# Edits to a helical minibinder against a beta-glucanase

The surface this minibinder covers, on a beta-glucanase from Gammaproteobacteria, is an aromatic-rich pair of strands with neighbouring helices and loops, bordered by charged side chains.

Target sequence: MNKILTFFATALLAIGCSSTLSPQAPATQAPAVLDYGDHTSQTLTTNAWKALIAGNYEHAIKYTEKCAELYEDRARAMQASLKAKAHIDKVHDYWALNDVGTSYFIKGEALTKLGKKNEAVAAYKVVRDELFYAQAWDPKGWFWSPADAAYPKINALSGDF

Starting binder: QAYRRFTREEAERLSRRYFEELGVEDVEAKVEDFLEMFDSGFEIYRDMAQASARTIRRYLASQ

This is the structural model for those sequences.
Amino acid sequence: MNKILTFFATALLAIGCSSTLSPQAPATQAPAVLDYGDHTSQTLTTNAWKALIAGNYEHAIKYTEKCAELYEDRARAMQASLKAKAHIDKVHDYWALNDVGTSYFIKGEALTKLGKKNEAVAAYKVVRDELFYAQAWDPKGWFWSPADAAYPKINALSGDF
Amino acid sequence: QAYRRFTREEAERLSRRYFEELGVEDVEAKVEDFLEMFDSGFEIYRDMAQASARTIRRYLASQ
Repeated sequence: MNKILTFFATALLAIGCSSTLSPQAPATQAPAVLDYGDHTSQTLTTNAWKALIAGNYEHAIKYTEKCAELYEDRARAMQASLKAKAHIDKVHDYWALNDVGTSYFIKGEALTKLGKKNEAVAAYKVVRDELFYAQAWDPKGWFWSPADAAYPKINALSGDF
Repeated sequence: QAYRRFTREEAERLSRRYFEELGVEDVEAKVEDFLEMFDSGFEIYRDMAQASARTIRRYLASQ
């Protein structure tokens, strides 16, 4: 197994860099159109994580929504094809399931940070209840279950088990 | 209970067994990496480490 799709920042770099920032012209109105890159699920989930870590919660949500728009049907087919989480040797085969499931978890995190509690619960419930065989790769060398991570998040936000 | 938080000792034991079973080159380095995430000052990383420990326990139980 040589290629694992990963999307986790290895370390939070606290760079107290004093750089010269040009003031933006006033009248900046709408957010710029996001760059979705090559539109692969890997790029979209990687960018969603980067946006979340940077505190760009609305951008994180947009990346996760694009990932779901393009790949959720495949993710659901992969979920339906499984009777248990895939064995570690086959986890990569379920790339759409993994990345869409992870995207719903990221969306839950971003919505929580925006104070949108009910929407966050709804996002977490998709991965907990519908995409629960998704497995996310940590670049330091292990998998984790976004559904398992979502469960206590839902409980904390709603008291739902 | 399945969603009770793991102690650090449990996480160390589980991750060591996991990396040993996978046959990684430097088990101790991987355990240290895992525990660094487990001990992170950032809640999201601690939560991900807890979810990772649950995944590892499930994998080891299925062997």

Binder helices 1 and 2 gather around the target's Trp142, while helix 3 runs across its Trp144 and Ala149. Near the binder's N-terminus, Tyr3 rests on the target's Asp148 and Tyr151.

All structures and effects on binding are computed predictions, not measurements. Each variant is made from, and compared with, the best design so far, called the parent.

## S52Y/R54K

The short version for S52Y/R54K: likely much worse binding. In the parent's helix 3, Ser52 hydrogen-bonds to the target's Trp142, and Arg54 only grazes its Asp148 and Pro152. The variant has no reliable bound structure. A tyrosine may be too bulky beside Trp142, but the two edits cannot be separated.

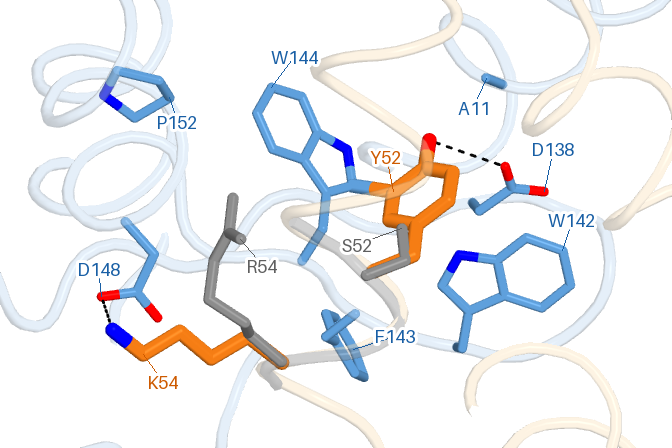
S52Y/R54K near the target's Trp142, Trp144 and Asp148, with old side chains gray, new ones orange and target residues blue. In every panel, a dashed line is a polar contact in that particular model; the discussion ignores those that don't recur across predictions.

## E43D

E43D sends predicted binding sharply down from the parent. Glu43, in binder helix 3, has no consistent contact with the target, yet the variant cannot be placed with confidence. The contacts do not explain this, though aspartate is generally a poorer helix former than glutamate.

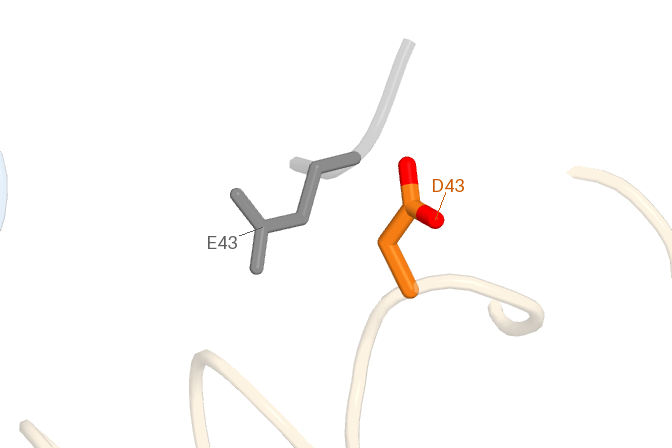
E43D laid onto the parent's pose, with no target residue close enough to draw.

## S62Q

The model suggests that S62Q leaves affinity higher than before. Neither side chain, at the end of binder helix 3, makes a lasting target contact. Farther away, the binder's Ile44 gains packing against the target's Trp49. Glutamine may steady the helix, but any benefit appears indirect. S62Q is carried forward.

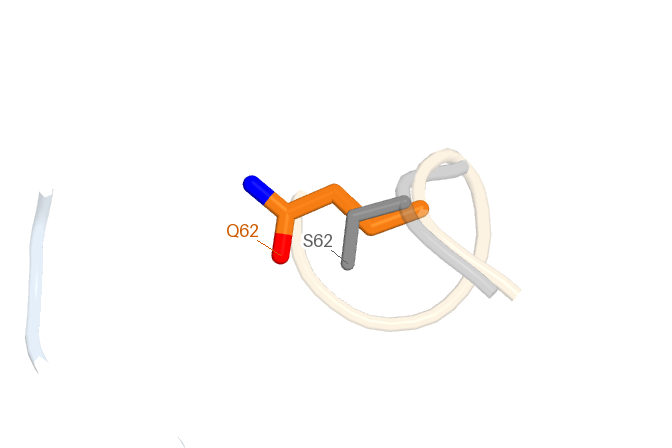
S62Q, with no target residue near enough to be shown.

## A51L

A51L makes predicted binding much weaker. Ala51 of binder helix 3 nestles against the target's Trp144 and Ala149, and with leucine no dependable pose emerges. The likely reason is that a space suited to a methyl group cannot take three more carbons.

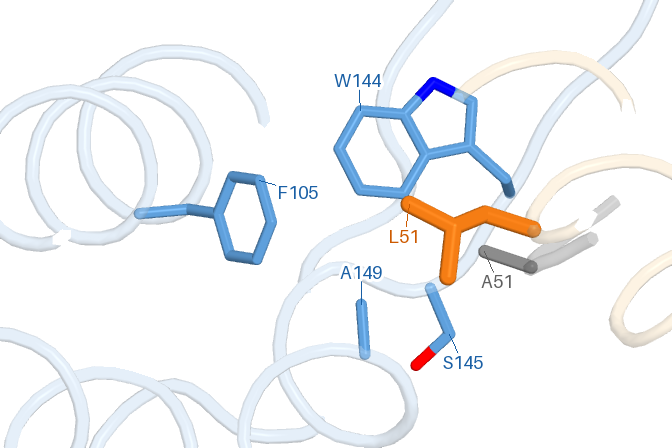
A51L among the target's Phe105, Trp144, Ser145 and Ala149.

## T55I

Relative to the parent, T55I makes the modelled interaction neither stronger nor weaker. Thr55, in binder helix 3, lies against the target's Trp144 and hydrogen-bonds to the Ser145 backbone. Isoleucine gives up that bond but spreads onto the target's Lys85, Gln135 and Phe143. The binder shifts, adding packing elsewhere while its Arg58 loses a salt bridge to the target's Asp148. Gains and losses seem to cancel, and the parent stays.

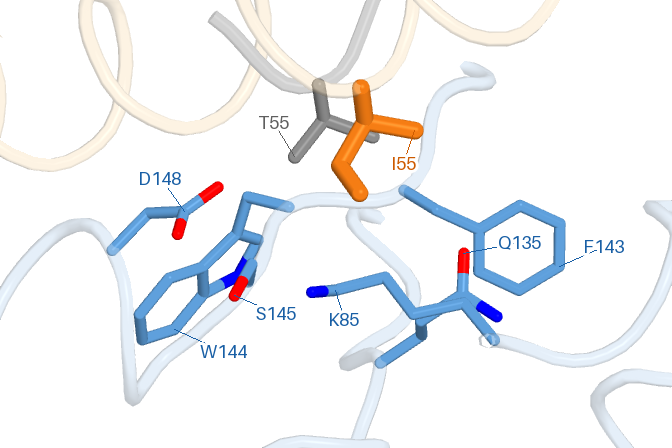
T55I with the target's Lys85, Gln135, Phe143, Trp144 and Ser145.

## L22P

The short version for L22P: likely far worse binding. Leu22 of binder helix 1 touches the target's Ile88, and the proline variant finds no convincing pose. Proline lacks the backbone NH that a helix uses for hydrogen bonding, so local distortion may matter more than the contact itself.

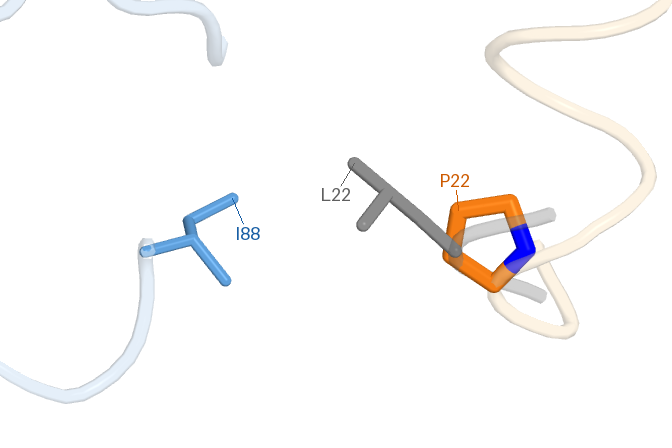
L22P laid onto the parent's pose beside the target's Ile88.

## F34M

With F34M, computed binding is far down on the parent. Phe34, in binder helix 2, sits against the target's Trp142. With methionine, the binder's placement becomes uncertain. Both side chains are hydrophobic, which suggests that the flat, rigid ring matters here.

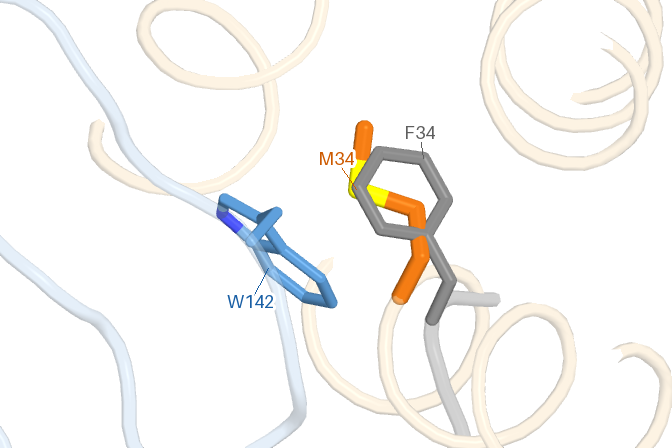
F34M next to the target's Trp142.

## M48I

The model suggests that M48I leaves affinity much higher than before. In binder helix 3, both methionine and isoleucine contact the target's Trp49 and Trp144. The pose shifts, bringing the binder's Ile44 onto the target's Phe105 and taking its Leu22 off the target's Ile88. A shorter, stiffer side chain may seat the helix better against the tryptophans. M48I joins the parent.

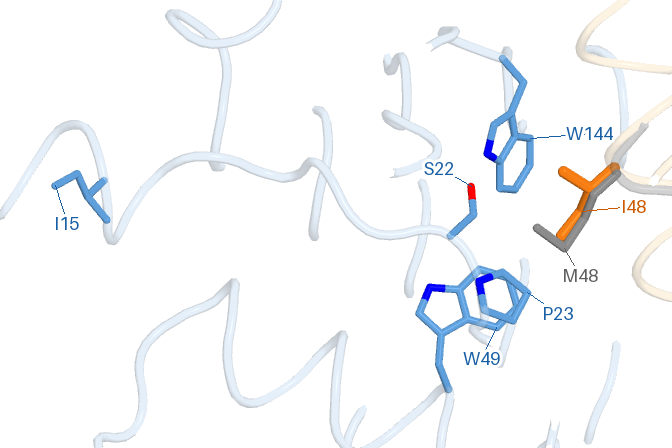
M48I with the target's Trp49 and Trp144.

## D47E

D47E makes predicted binding far weaker. Asp47, in binder helix 3, forms a salt bridge with the target's Lys153, close to the target's negatively charged Glu109. Glutamate keeps the charge but yields no trustworthy complex. Its extra methylene may misplace the carboxylate between the attractive and repulsive neighbours.

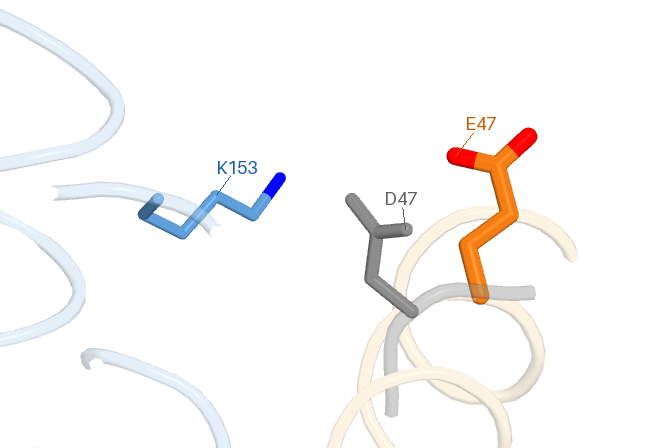
D47E beside the target's Lys153.

## Y3F

Relative to the parent, Y3F makes the modelled interaction much weaker. The binder's Tyr3, in the N-terminal loop, leans on the target's Asp148 and Tyr151 and hydrogen-bonds to Asp148. Phenylalanine lacks only the hydroxyl, yet no clear binding mode remains. That hydrogen bond probably helps anchor the loop.

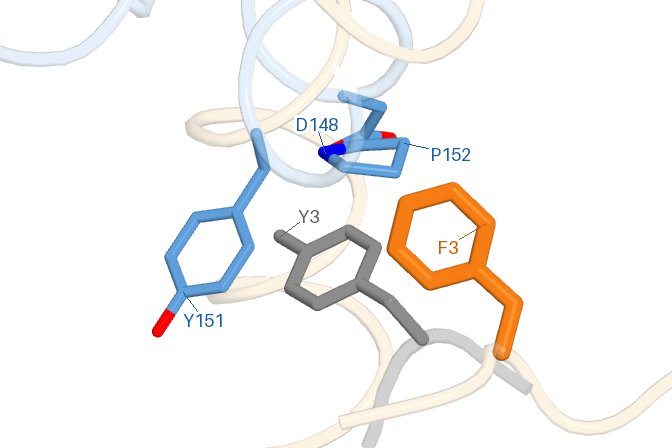
Y3F laid onto the parent's pose near the target's Asp148, Tyr151 and Pro152.

## T55A

The short version for T55A: likely no change in binding. Alanine drops the binder's hydrogen bond to the backbone of target Ser145 and only brushes Phe143 and Trp144, where threonine packs. Meanwhile, the binder's Tyr18 gains a hydrogen bond to the backbone of target Gly141. Since isoleucine is also tolerated, the threonine hydroxyl seems dispensable. The edit is not kept.

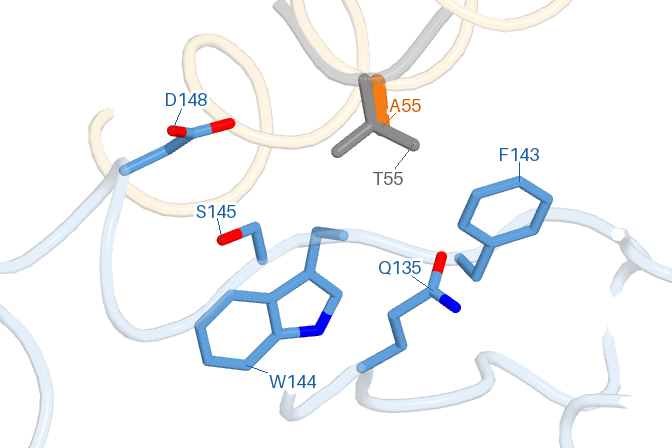
T55A facing the target's Phe143, Trp144 and Ser145.

## Y3M/D47E

Y3M/D47E takes predicted binding far below the parent's. The binder's Met3 still meets the target's Asp148 and Tyr151, but without the hydrogen bond. Its Glu47 makes no salt bridge and hardly touches the target's Lys153. The binder moves, and its Ile48 leaves the target's Trp49. D47E is damaging alone, so the share due to Y3M is unknown.

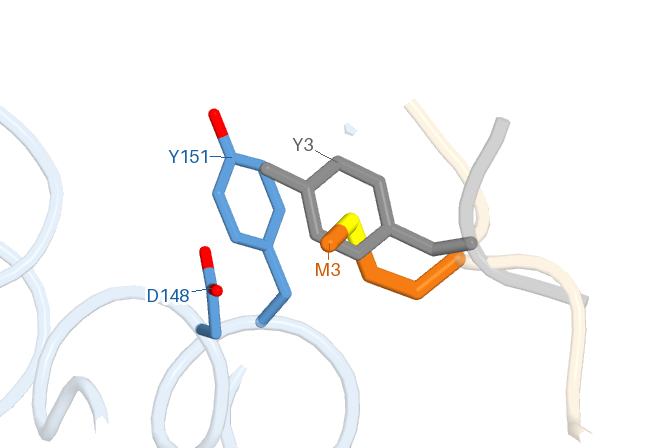
Y3M near the target's Asp148 and Tyr151, with the parent laid onto the new pose.

## I48R

The model suggests that I48R leaves affinity lower than before. The binder's Arg48 keeps contact with the target's Trp49 and Trp144 and adds a salt bridge to its Asp138. That bridge apparently does not repay the cost of putting a long, charged side chain where compact isoleucine fits.

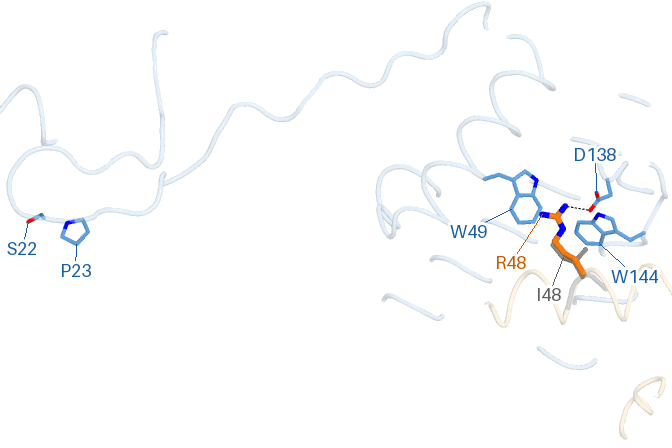
I48R with the target's Trp49, Asp138 and Trp144.

## R58Y/Y59F

R58Y/Y59F makes predicted binding no different. Arg58, in binder helix 3, pairs with the target's Asp148 but also lies against its positively charged Lys85. Tyrosine keeps the Lys85 packing and removes both the bridge and the repulsion. The binder's Phe59 adds the target's Phe143 to an existing Ile88 contact, while its Ile44 comes off the target's Phe105. These effects may offset one another, and neither edit is adopted here.

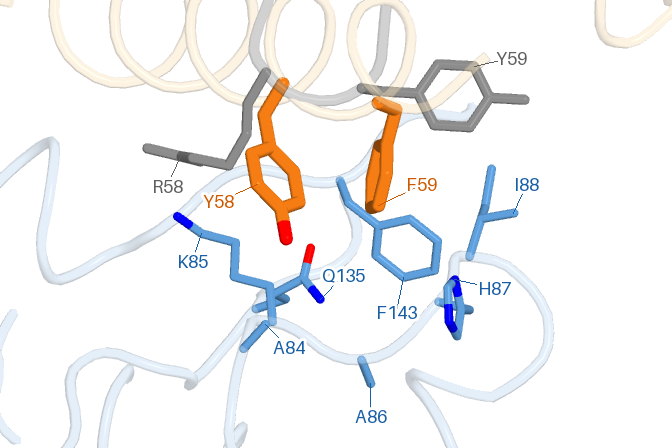
R58Y/Y59F alongside the target's Lys85, Ile88, Gln135 and Phe143.

## A51S

Relative to the parent, A51S makes the modelled interaction weaker. The binder's Ser51 stays against the target's Trp144 and Ala149 and adds a hydrogen bond to the Ser145 backbone. However, binder Ile44 loses target Phe105, and binder Ile48 loses target Trp49. As with leucine, the site seems to resist anything larger than alanine, even a hydroxyl that finds a partner.

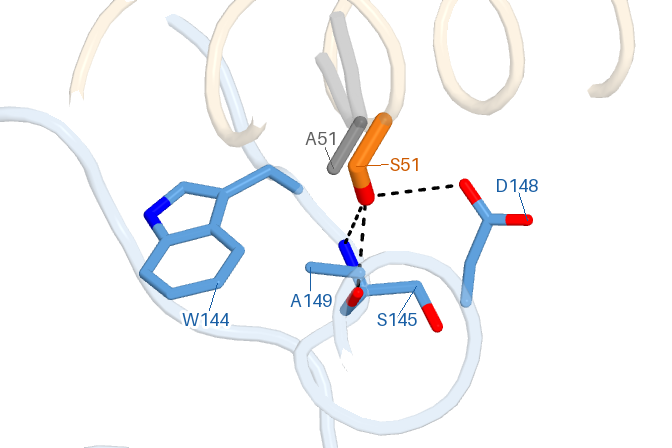
A51S against the target's Trp144, Ser145 and Ala149.

## S52A/R58Y

The short version for S52A/R58Y: likely better binding. The binder's Ala52 gives up serine's hydrogen bond to the target's Trp142 and only skims that strand. Its Tyr58 again rests on the target's Lys85, free of arginine's repulsion and without the Asp148 bridge.

The pose shifts. Binder Thr55 leaves target Trp144, while binder Tyr59 packs against target Gln135 and hydrogen-bonds to both that residue and the Ala86 backbone. Phenylalanine at 59 cannot make those bonds, which may be why R58Y/Y59F brings no gain. Neither edit is tested alone, so the credit goes to the pair, and both are carried forward.

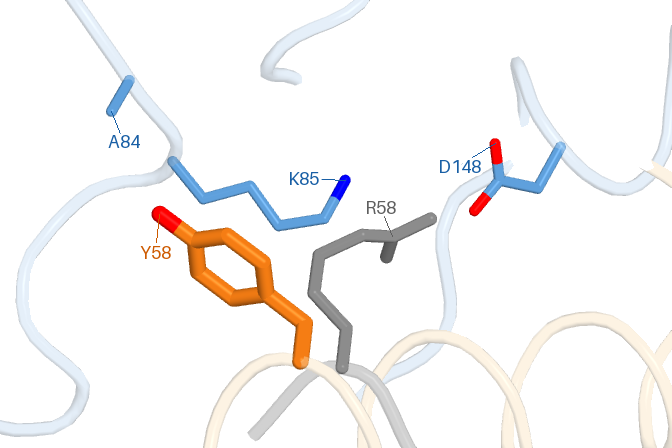
R58Y with the target's Ala84, Lys85 and Asp148.

## I44N/Y58F

With I44N/Y58F, expected binding is down from the parent. In binder helix 3, Asn44 replaces isoleucine's packing on the target's Glu109 with hydrogen bonds to Glu109 and Lys153. The binder's Phe58 still contacts the target's Lys85, but neighbouring Tyr59 loses its bond to the backbone of target Ala86 and its packing on Gln135. Binder Ala52 settles closer onto target Trp142. The new contacts seem not to cover the losses, and either edit could be responsible.

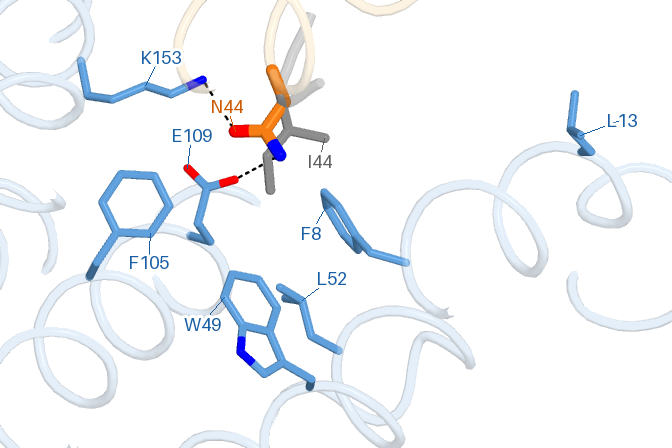
I44N among the target's Trp49, Phe105, Glu109 and Lys153.

## R54Y

The model suggests that R54Y leaves affinity about where it was. Arg54, in binder helix 3, lies against the target's Asp148, which tyrosine only just reaches. Binder Tyr3 also loses its hydrogen bond to Asp148. Position 54 looks permissive, and that bond may be less decisive than Y3F implies. The parent is unchanged.

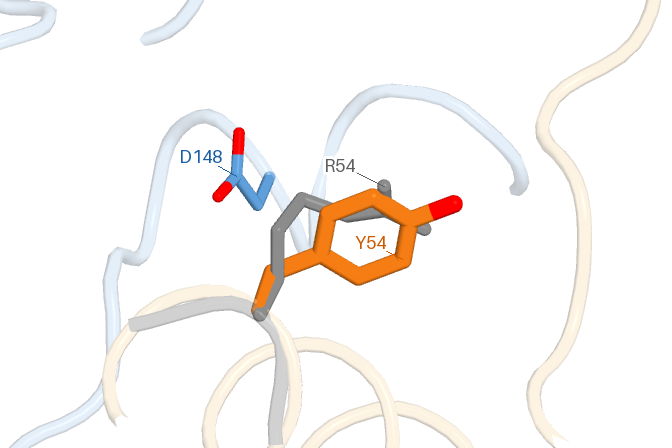
R54Y near the target's Asp148.

## F34R

F34R makes predicted binding much weaker. Arginine replaces the binder's ring against the target's Trp142, and no credible pose results. Although arginine can stack on tryptophan, it fares like methionine here, supporting the inference that this site prefers a rigid aromatic face.

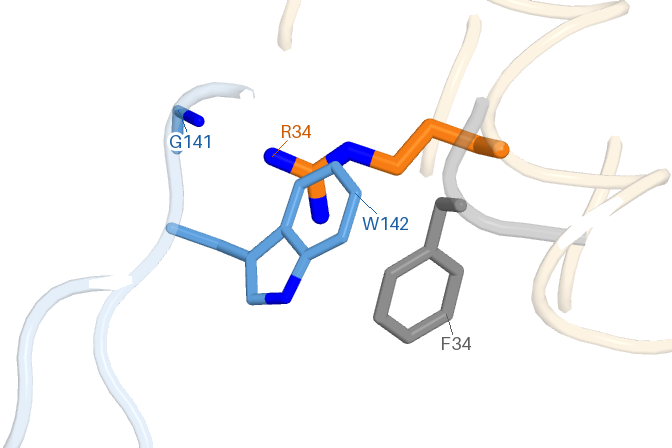
F34R laid onto the parent's pose by the target's Gly141 and Trp142.

## The resulting design

The best design carries M48I/S52A/R58Y/S62Q. It has a confidently modelled interface and is predicted to bind far better than the starting binder.

Final binder: QAYRRFTREEAERLSRRYFEELGVEDVEAKVEDFLEMFDSGFEIYRDIAQAAARTIRYYLAQQ

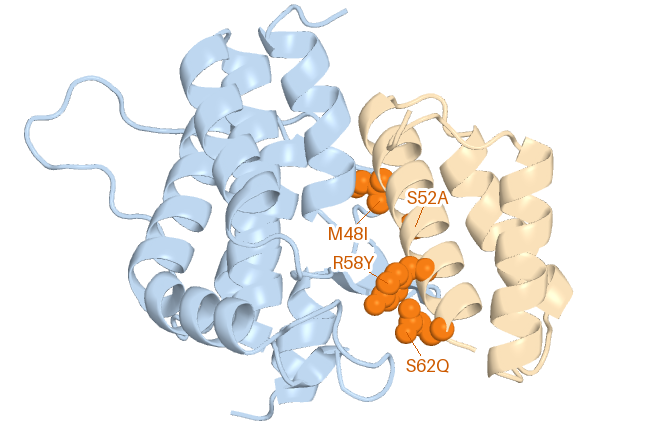
The whole final complex, with the target pale blue, the binder pale orange and side chains that differ from the start as orange spheres.

## What this target wants from a binder

The predictions favor close nonpolar packing on the target's two strand tryptophans. At Trp142, that means binder Phe34, accompanied by Phe19, Asp33 and Met37, which are not varied. At Trp144, it means a compact, branched Ile48 and a minimal Ala51.

Around that core, they favor the short acid Asp47 facing the target's Lys153 and the binder's Tyr3 at the target's Asp148 and Tyr151. Binder Ala52 and Tyr58 are favored as a pair, with Tyr59 reaching the target's Ala86 and Gln135. Binder Ile44 is the safer choice beside the target's Glu109, though it is never changed alone. Binder positions 54 and 55 tolerate the substitutions tried, and Glu43 and Gln62 are preferred despite making no consistent contact.

The predictions argue against added bulk at binder position 51, and possibly 52, as well as a flexible chain at 34, arginine at 48, a longer acid at 47 and proline in helix 1. A new hydrogen bond or salt bridge is not enough reason for an edit: Arg48 and Ser51 each add one, and both lower predicted binding.